The starting design is a nanobody (VHH) modelled against a chemotaxis phosphatase CheX-like domain-containing protein from a Halobacteriovoraceae bacterium. All structures and binding effects described here are computed rather than measured.

Target sequence: MSGELDTKKLKEEIRNVSLRRIKNHACEDSIVLEEANELEGDKSAVGQWLSLIFVASSAVKMSFKAYYYTTDANYFTSKALGLDSVDGVSKDQVDDFIKEFCNLVAGAIKESFELVGTKSLISLPLVTRGQDYVFFEVKETESNPEVLTDIWDLTLNDHTITCRIVFEIWDKEAMNKIDLLAFGAEDEDDGDIDFF

Starting nanobody: QVQLVESGGGLVQVGGSLRLSCVVSGSVSNLFLMGWYRQAPGKRREMVADINYRGTGNYAGSVKGRFTISRDNAKKTSYLQMNNVKPEDTGVYYCRLSAMGNYWGQGTQVTVSS

In silico complex, binder last:
Amino acid sequence: MSGELDTKKLKEEIRNVSLRRIKNHACEDSIVLEEANELEGDKSAVGQWLSLIFVASSAVKMSFKAYYYTTDANYFTSKALGLDSVDGVSKDQVDDFIKEFCNLVAGAIKESFELVGTKSLISLPLVTRGQDYVFFEVKETESNPEVLTDIWDLTLNDHTITCRIVFEIWDKEAMNKIDLLAFGAEDEDDGDIDFF
Amino acid sequence: QVQLVESGGGLVQVGGSLRLSCVVSGSVSNLFLMGWYRQAPGKRREMVADINYRGTGNYAGSVKGRFTISRDNAKKTSYLQMNNVKPEDTGVYYCRLSAMGNYWGQGTQVTVSS
């Protein structure tokens, strides 16, 4: 009976990971997780800029994308640096901040995959234009993966970073184990304690 | 390009104190998150503490109340103050950066004796 992947809980865990990571990274406990203002990729999925990172194994292929406008990213970065205004924020600092955020989220997810014995590779984060389409290659001869998607906002004082995740599940048995481990780690309520 | 050097390890008696340091050098200019990890023989490397740019620390449950992480942004240095150490604190302590990749130090040995 149990042992099937609970996709709703997996999506919730991923959102919570992103929230915990951005709060610490931006030095702001008041950041909130919200449903994306516009559904199904209208404008919130496009953003002016996109930072993306990939994690892949034999069981799963995942992309994590952070969409942002320069003004919003400047604001988050200024808070991380303890600056009184965005005027002191450089483009290099914004790029580093956003890329590190993507790496922190993807790294936490990768560690959850590896706890169940699935070896995985992680890309470096890449910044490109928000309207660029980037996805895993689809091969005609491969079986049909289950595809999970989610989109949500991380908001600080009306400034927003929009997150998008895409999971392609190629081995459901391996992924069923991940759900059990992720829920156990979540129950401890110690924040980032389980990065092994 | 980027080098992390841990220091301050050594032998310490149960209930004693040590202060570890990690100095970052090289071409990395943006040090948002700095962390400390440890590895006991035969165990997986585990998080001990991390600290964000503005000085807020987060701790593993096993060290809360005993260890304090701090940083000096001008010196690109993080510190781990270990108080009231226990035998289970024995291991190699590693400094970590997560900026644009995973940078680790060489590690410094901490041995807690009774």
């Amino acid at each position: 009976m149990s042992g099937e992947l609970d996709t709703k809980k997996l999506k919730e865990e991923i959102r919570n990971v992103s929230l915990r990571r951005i709060k610490n990274h931006a030095c702001e406990d008041s950041i909130v997780l919200e449903e994306a203002n516009e559904l199904e990729g209208d404008k919130s999925a496009v953003g002016q800029w996109l930072s993306l990172i990939f994690v892949a194994s034999s069981a799963v292929k995942m992309s994590f994308k952070a969409y942002y406008y320069t003004t919003d990213a400047n604001y988050f970065t200024s808070k991380a640096l303890g600056l009184d205004s965005v005027d002191g924020v450089s483009k290099d600092q914004v790029d580093d901040f956003i890329k590190e955020f993507c790496n922190l989220v993807a790294g936490a997810i990768k560690e959850s995959f590896e706890l169940v014995g699935t070896k995985s590779l992680i890309s470096l984060p890449l910044v490109t234009r928000g309207q660029d389409y980037v996805f895993f290659e689809v091969k005609e001869t491969e079986s049909n993966p289950e595809v999970l998607t989610d989109i949500w906002d991380l908001t600080l004082n009306d400034h927003t970073i929009t997150c998008r995740i895409v999971f392609e599940i190629w081995d459901k048995e391996a992924m069923n184990k991940i759900d059990l481990l992720a829920f156990g780690a979540e129950d401890e309520d110690d924040g980032d304690i389980d990065f092994f | 390009q980027v080098q992390l050097v841990e220091s301050g390890g050594g032998l310490v008696q149960v209930g004693g104190s040590l202060r570890l340091s990690c100095v970052v050098s090289g071409s990395v200019s943006n040090l948002f998150l700095m962390g400390w990890y440890r590895q006991a023989p035969g165990k997986r490397r585990e998080m001990v503490a991390d600290i964000n740019y503005r000085g807020t620390g987060n701790y593993a449950g096993s060290v809360k109340g005993r260890f304090t992480i701090s940083r000096d942004n001008a010196k690109k240095t993080s510190y781990l103050q270990m108080n009231n150490v226990k035998p289970e604190d024995t291991g190699v302590y590693y400094c970590r950066l997560s900026a644009m990749g995973n940078y680790w130090g060489q590690g410094t040995q901490v041995t807690v004796s009774s």

Numbering runs sequentially along each chain, without an antibody scheme. In the nanobody's CDR1, Phe32 rests against target His25, Thr77, Ala80, Leu81, Asp96 and Phe97, while Asn30 hydrogen-bonds to target Asp96 and Leu33 meets target Leu104. In CDR2, Asp50, Asn52 and Asn58 hydrogen-bond to target Asn24, Tyr53 leans on target Ala80 and Leu81, and Arg54 forms a salt bridge with target Glu28. CDR3 adds a hydrogen bond from Ser98 to target Glu100.

Each mutant is built from and compared with the reference, the best design so far. Swaps always refer to the nanobody.

## Mutant 1

What does F32G+N102G, removing side chains from CDR1 and CDR3, do? It brings a large predicted loss. Phe32 had filled a largely hydrophobic patch around target Leu81 and Phe97, whereas Asn102 only grazed target Asn103. The mutant cannot be placed confidently. The missing ring is the likelier cause, though the swaps are not tested separately.

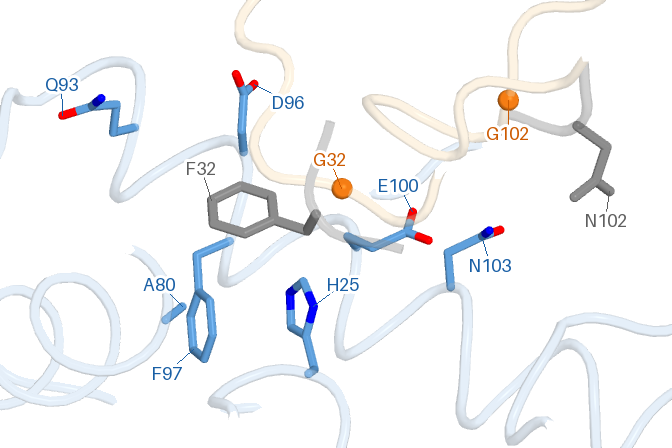
F32G+N102G near target His25, Phe97 and Asn103, with old side chains in gray, new ones in orange and target residues in blue. The close-ups each come from a single predicted structure, whose polar contacts are dashed; the description keeps to bonds found in a majority of the models.

## Mutant 2

How does F32Y+L33F, enlarging neighboring CDR1 residues, fare? It scores far below the reference. No reliable pose emerges. A hydroxyl added to the ring beside target Phe97, or a bulkier group where Leu33 met target Leu104, could disturb the fit.

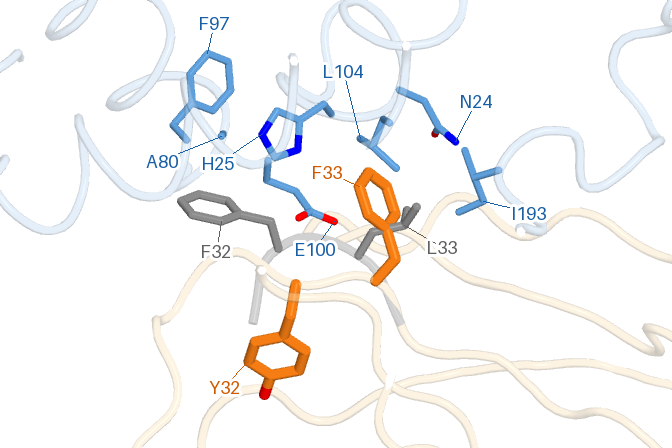
F32Y+L33F with target His25, Phe97 and Leu104.

## Mutant 3

Does A99S in CDR3 make a difference? Predicted binding is essentially unchanged. Alanine skimmed target Glu100, and serine sits more closely against it, but the added hydroxyl makes no hydrogen bond to the target. The starting design remains the reference.

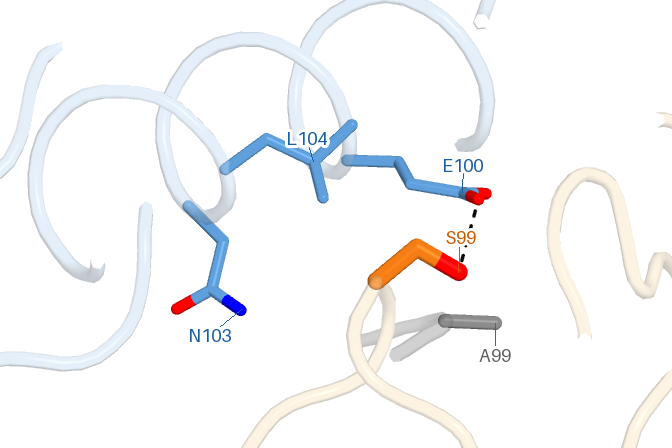
A99S beside target Glu100, Asn103 and Leu104.

## Mutant 4

What comes of F32L+D50W, spanning CDR1 and CDR2? It scores about level with the reference. The nanobody, however, adopts a different pose. Leu32 lies against target Asn103 and Pro125, away from the patch phenylalanine occupied. Position 50 gives up its hydrogen bond to target Asn24, and its tryptophan covers target Ala80, Leu81 and Phe97, suggesting that this patch favors an aromatic ring. Neither swap is kept.

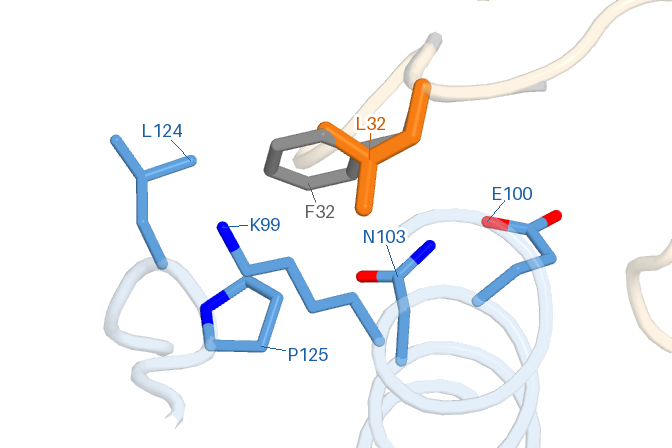
F32L near target Asn103 and Pro125, with the old binder laid onto the new pose.

## Mutant 5

What happens with D50H+T56R, both in CDR2? The pair gives a large predicted gain. Thr56 hardly reached target Asn24, but the longer, positive Arg56 lies along target Cys27 and forms a salt bridge with Asp29. His50 trades aspartate's hydrogen bond to target Asn24 for packing against Phe196, the end of the target's acidic tail, where shedding a negative charge plausibly helps.

The pose shifts: nanobody Arg96 also meets target Phe196, Ser29 hydrogen-bonds to target Asp96, and the Leu33 backbone bonds to target Glu100. The credit cannot be divided between the swaps, and both enter the new reference.

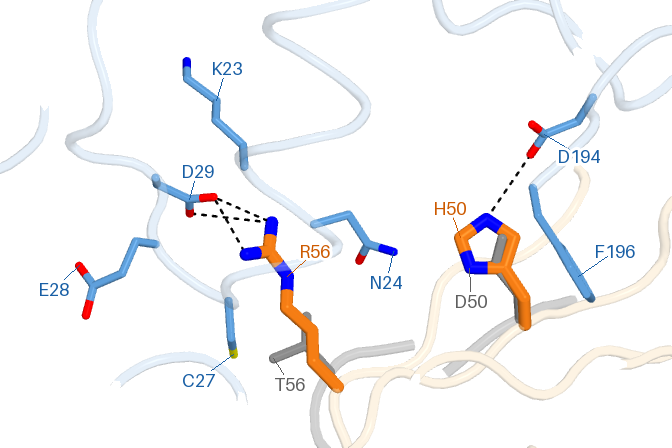
D50H+T56R with target Asn24, Cys27, Asp29 and Phe196.

## Mutant 6

How does F32Y+Y53R, in CDR1 and CDR2, compare? It is predicted to diminish binding. Tyr32 still touches target His25 and Asp96 and reaches Glu100, but leaves the hydrophobic Ala80, Leu81 and Phe97. Arg53 only brushes target Leu81, where tyrosine had packed. The pose moves, and the new bonds from Ser29 and Leu33 disappear. A salt bridge gained between nanobody Arg45 and target Glu111 apparently does not compensate.

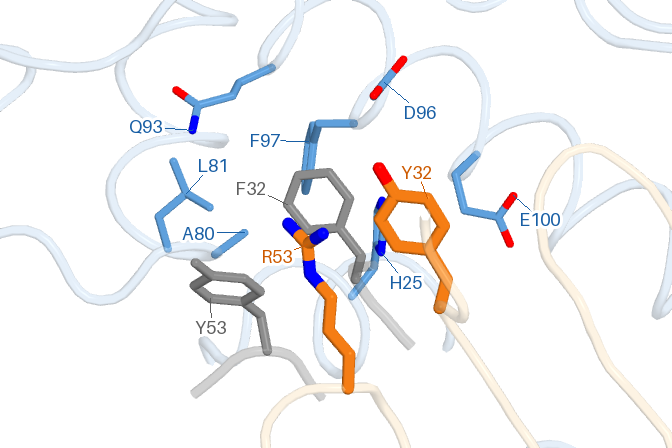
F32Y+Y53R with target Ala80, Leu81, Phe97 and Glu100.

## Mutant 7

What is the effect of R96K, exchanging one positive residue for another in CDR3? This swap is predicted to boost binding greatly. Lysine keeps arginine's packing against target Phe196 and adds a hydrogen bond to that residue's backbone. Its compact amino group may fit the chain end better than a broad guanidinium group.

Elsewhere, nanobody Met47 gains contact with target Phe196, His50 bonds to the backbone of target Asp194, and Phe32 reaches target Glu100. The reference now carries D50H+T56R+R96K.

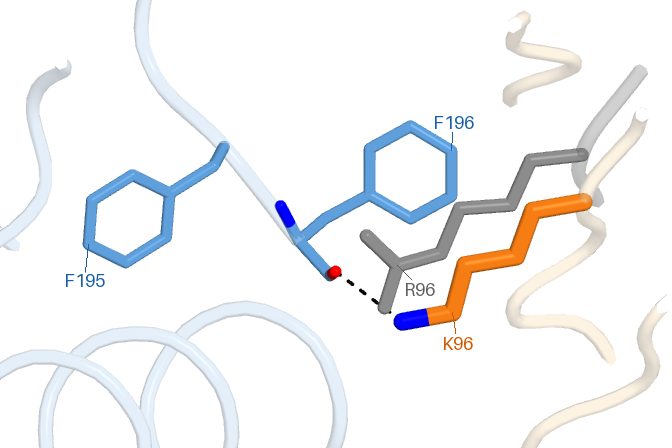
R96K beside target Phe195 and Phe196.

## Mutant 8

Where does F32L+S98D, in CDR1 and CDR3, rank? It scores far below the reference. Ser98 had hydrogen-bonded to target Asn103 while nestling against Glu100, Leu104 and Phe196. Aspartate would put a negative charge beside that glutamate, and leucine removes the ring from the patch around target Phe97. Either might explain why no convincing pose is found.

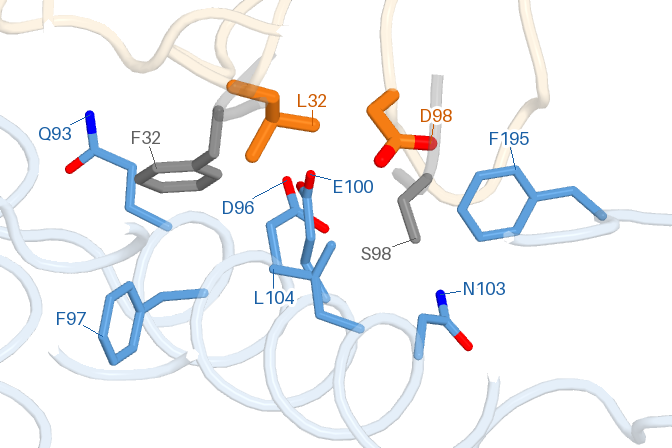
F32L+S98D with target Phe97, Glu100, Asn103 and Leu104.

## Mutant 9

What does N102D, turning a CDR3 amide into an acid, do? The result is a predicted loss. The hydrogen bond to target Asn103 survives, so the local contact does not explain it. Farther away, nanobody Met47 and His50 lose target Ile193, and Phe32 loses target Glu100. Extra negative charge may be unwelcome near so acidic a surface.

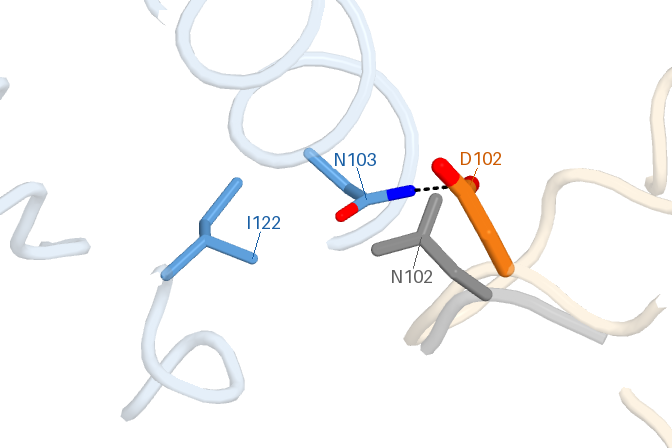
N102D near target Asn103 and Ile122.

## Mutant 10

Does Y59F, removing a hydroxyl in CDR2, matter? It is predicted to diminish binding sharply. Tyr59 only grazed target Ile193, and Phe59 grazes Asp192, which hardly accounts for the effect. The pose shifts, though: nanobody Tyr37 loses its hydrogen bond to the backbone of target Phe196, and Met47 leaves target Phe195. Tyr59 may support the grip on the tail indirectly.

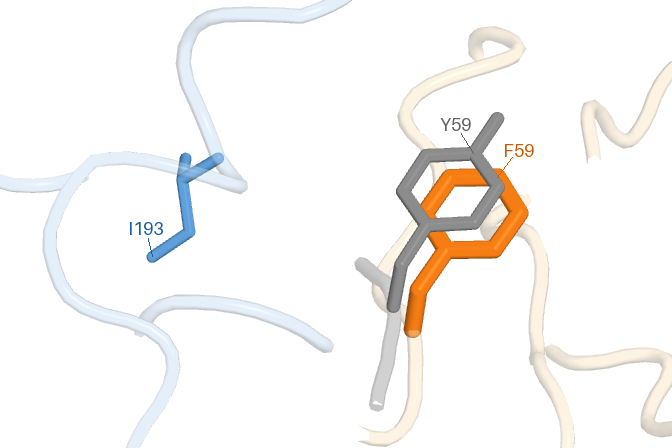
Y59F near target Ile193.

## Mutant 11

How does G35E+Y53E, placing glutamates in CDR1 and CDR2, turn out? A large predicted loss follows, with no dependable pose. Gly35 lay just within reach of target Phe196, so glutamate could crowd or repel the tail. Glu53 replaces the ring that rested on target Leu81 with a charge ill suited to a hydrophobic neighbor. Their separate costs are unknown.

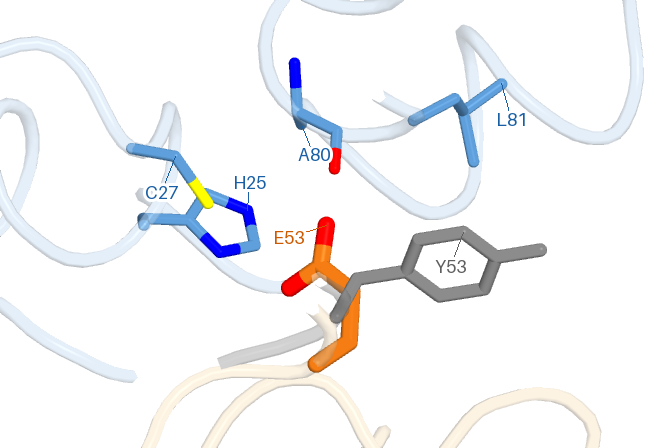
Y53E with target Cys27, Ala80 and Leu81.

## Mutant 12

What about L33T+K96F, in CDR1 and CDR3? The mutant scores well below the reference, a large predicted loss. Leu33 had packed against target Phe196 and bonded through its backbone to target Glu100, while the shorter threonine only skims target Glu100 and Leu104. Phe96 lacks lysine's hydrogen-bonding group and makes no lasting target contact. Both positions thus release the tail's end, and in the shifted pose Asn30 also loses its packing on target Gln93 and Asp96.

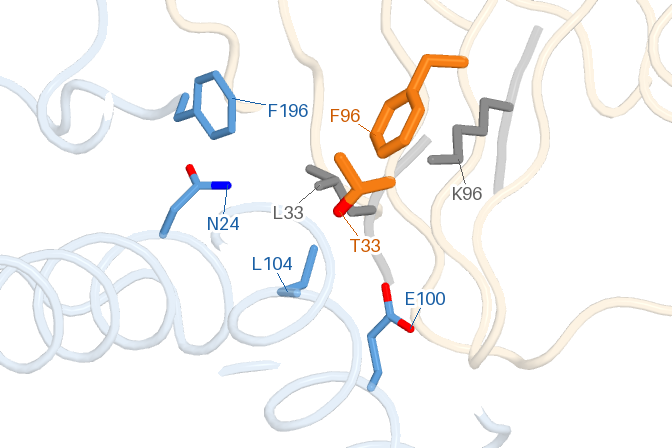
L33T+K96F with target Glu100, Leu104 and Phe196.

## Mutant 13

How do the conservative CDR2 swaps R56K+Y59F perform? Together they are predicted to diminish binding greatly. Lys56 keeps the charge but loses arginine's packing on target Cys27 and its salt bridge, scarcely reaching Asp29. Phe59 has no persistent target contact, and the pose moves. Since Y59F alone already gives a large predicted loss, the cost of lysine is uncertain.

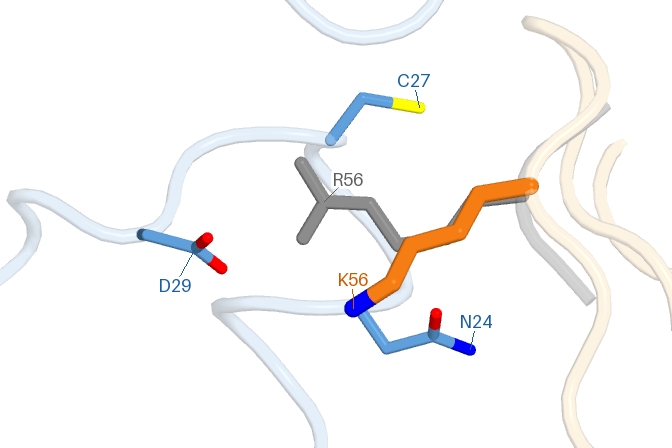
R56K with target Asn24, Cys27 and Asp29.

## Mutant 14

What follows when Y53A trims a CDR2 ring to a methyl group? There is a large predicted loss. Alanine gives up tyrosine's packing against target Leu81 and only brushes Cys27 and Ala80. As the pose shifts, nanobody Asn52 gains contact with target Asn24, but Leu33 and Tyr37 lose their hold on target Phe196. The ring may help set the angle of the whole nanobody.

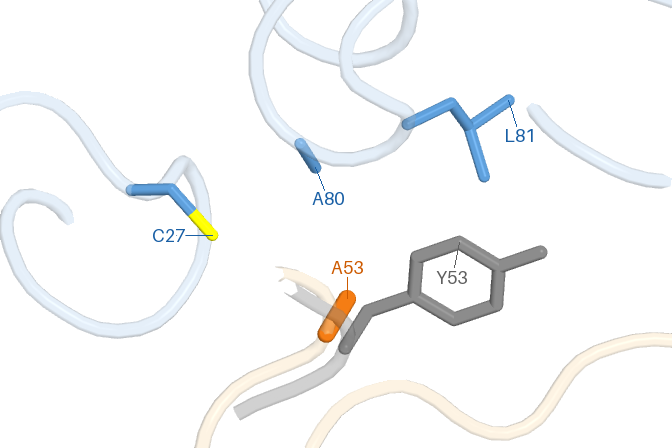
Y53A with target Cys27, Ala80 and Leu81.

## Mutant 15

How does Y53R fare on its own? It scores far below the reference. Arginine still packs against target Leu81 and adds Ala80, so simply touching this patch seems insufficient. Nanobody His50 loses its bond to the backbone of target Asp194, and Phe32 loses target Glu100. A flexible, charged chain may be a poor substitute for a rigid ring here.

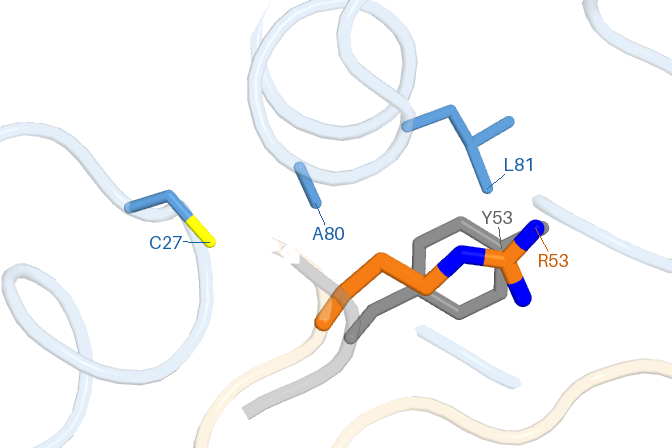
Y53R beside target Cys27, Ala80 and Leu81.

## Mutant 16

What does Y59G, deleting a CDR2 side chain, do? It is predicted to diminish binding steeply. A faint contact with target Ile193 gives way to faint ones with Asp187 and Asp190. The pose changes, with nanobody Met47 leaving target Phe195 and His50 leaving target Ile193. As with Y59F, the direct contacts explain little, and the effect appears indirect.

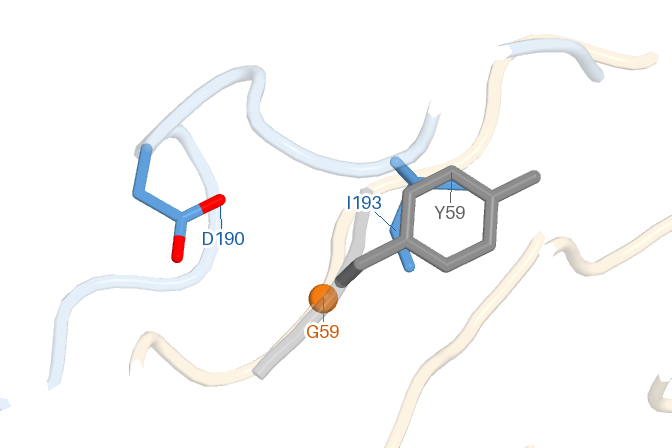
Y59G near target Asp190 and Ile193.

## Mutant 17

What results from F32K in CDR1? The swap produces a large predicted loss, and the pose becomes uncertain. Although target Asp96 and Glu100 could attract lysine, phenylalanine also covered target His25, Ala80, Leu81 and Phe97. This single swap suggests that the site needs a hydrophobic ring more than a complementary charge.

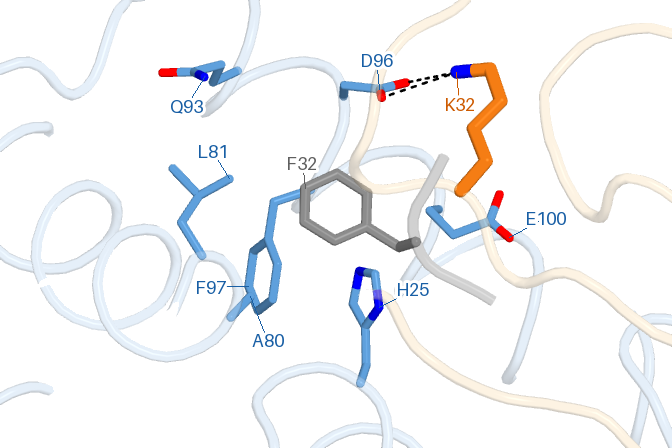
F32K with target Leu81, Asp96, Phe97 and Glu100.

## What the target wants

The best design is mutant 7, carrying D50H+T56R+R96K. It scores far above the start, and its interface is predicted with confidence.

Final nanobody: QVQLVESGGGLVQVGGSLRLSCVVSGSVSNLFLMGWYRQAPGKRREMVAHINYRGRGNYAGSVKGRFTISRDNAKKTSYLQMNNVKPEDTGVYYCKLSAMGNYWGQGTQVTVSS

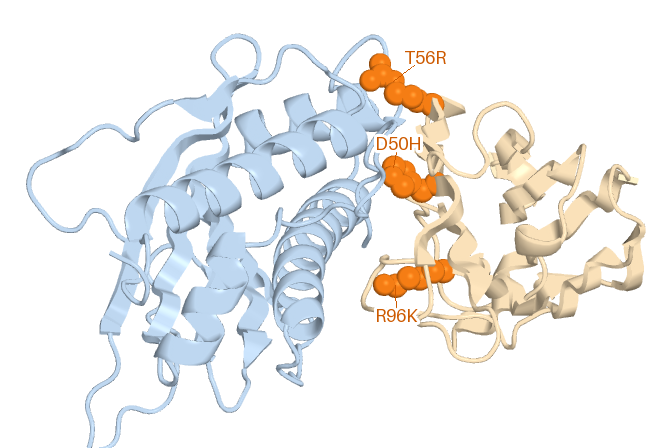
The final complex, with the target in pale blue, the nanobody in pale orange and side chains that differ from the start as orange spheres.

The predictions favor aromatic rings on the patch around target Ala80, Leu81 and Phe97: phenylalanine at nanobody position 32 and tyrosine at 53. Nearby, nanobody Asn52 and Asn58 hydrogen-bond to target Asn24, Arg54 bonds to the backbone of target Lys79, and the long, positive Arg56 pairs with target Asp29.

They also favor enclosing the target's tail, from Ile193 to Phe196. Nanobody Leu33 and Met47 supply hydrophobic packing, while Tyr37, His50 and Lys96 hydrogen-bond to the tail's backbone. Lysine at 96 is the one gain traced to a single swap. Neutral, polar Ser98 and Asn102 suit target Asn103, and Tyr59 is worth keeping despite its slight contact.

The predictions argue against shrinking or charging the rings at 32 and 53, replacing Tyr59, and adding acidic residues at this interface, a cost isolated only for N102D. Keeping or adding a local contact is not enough if the grip on the tail loosens.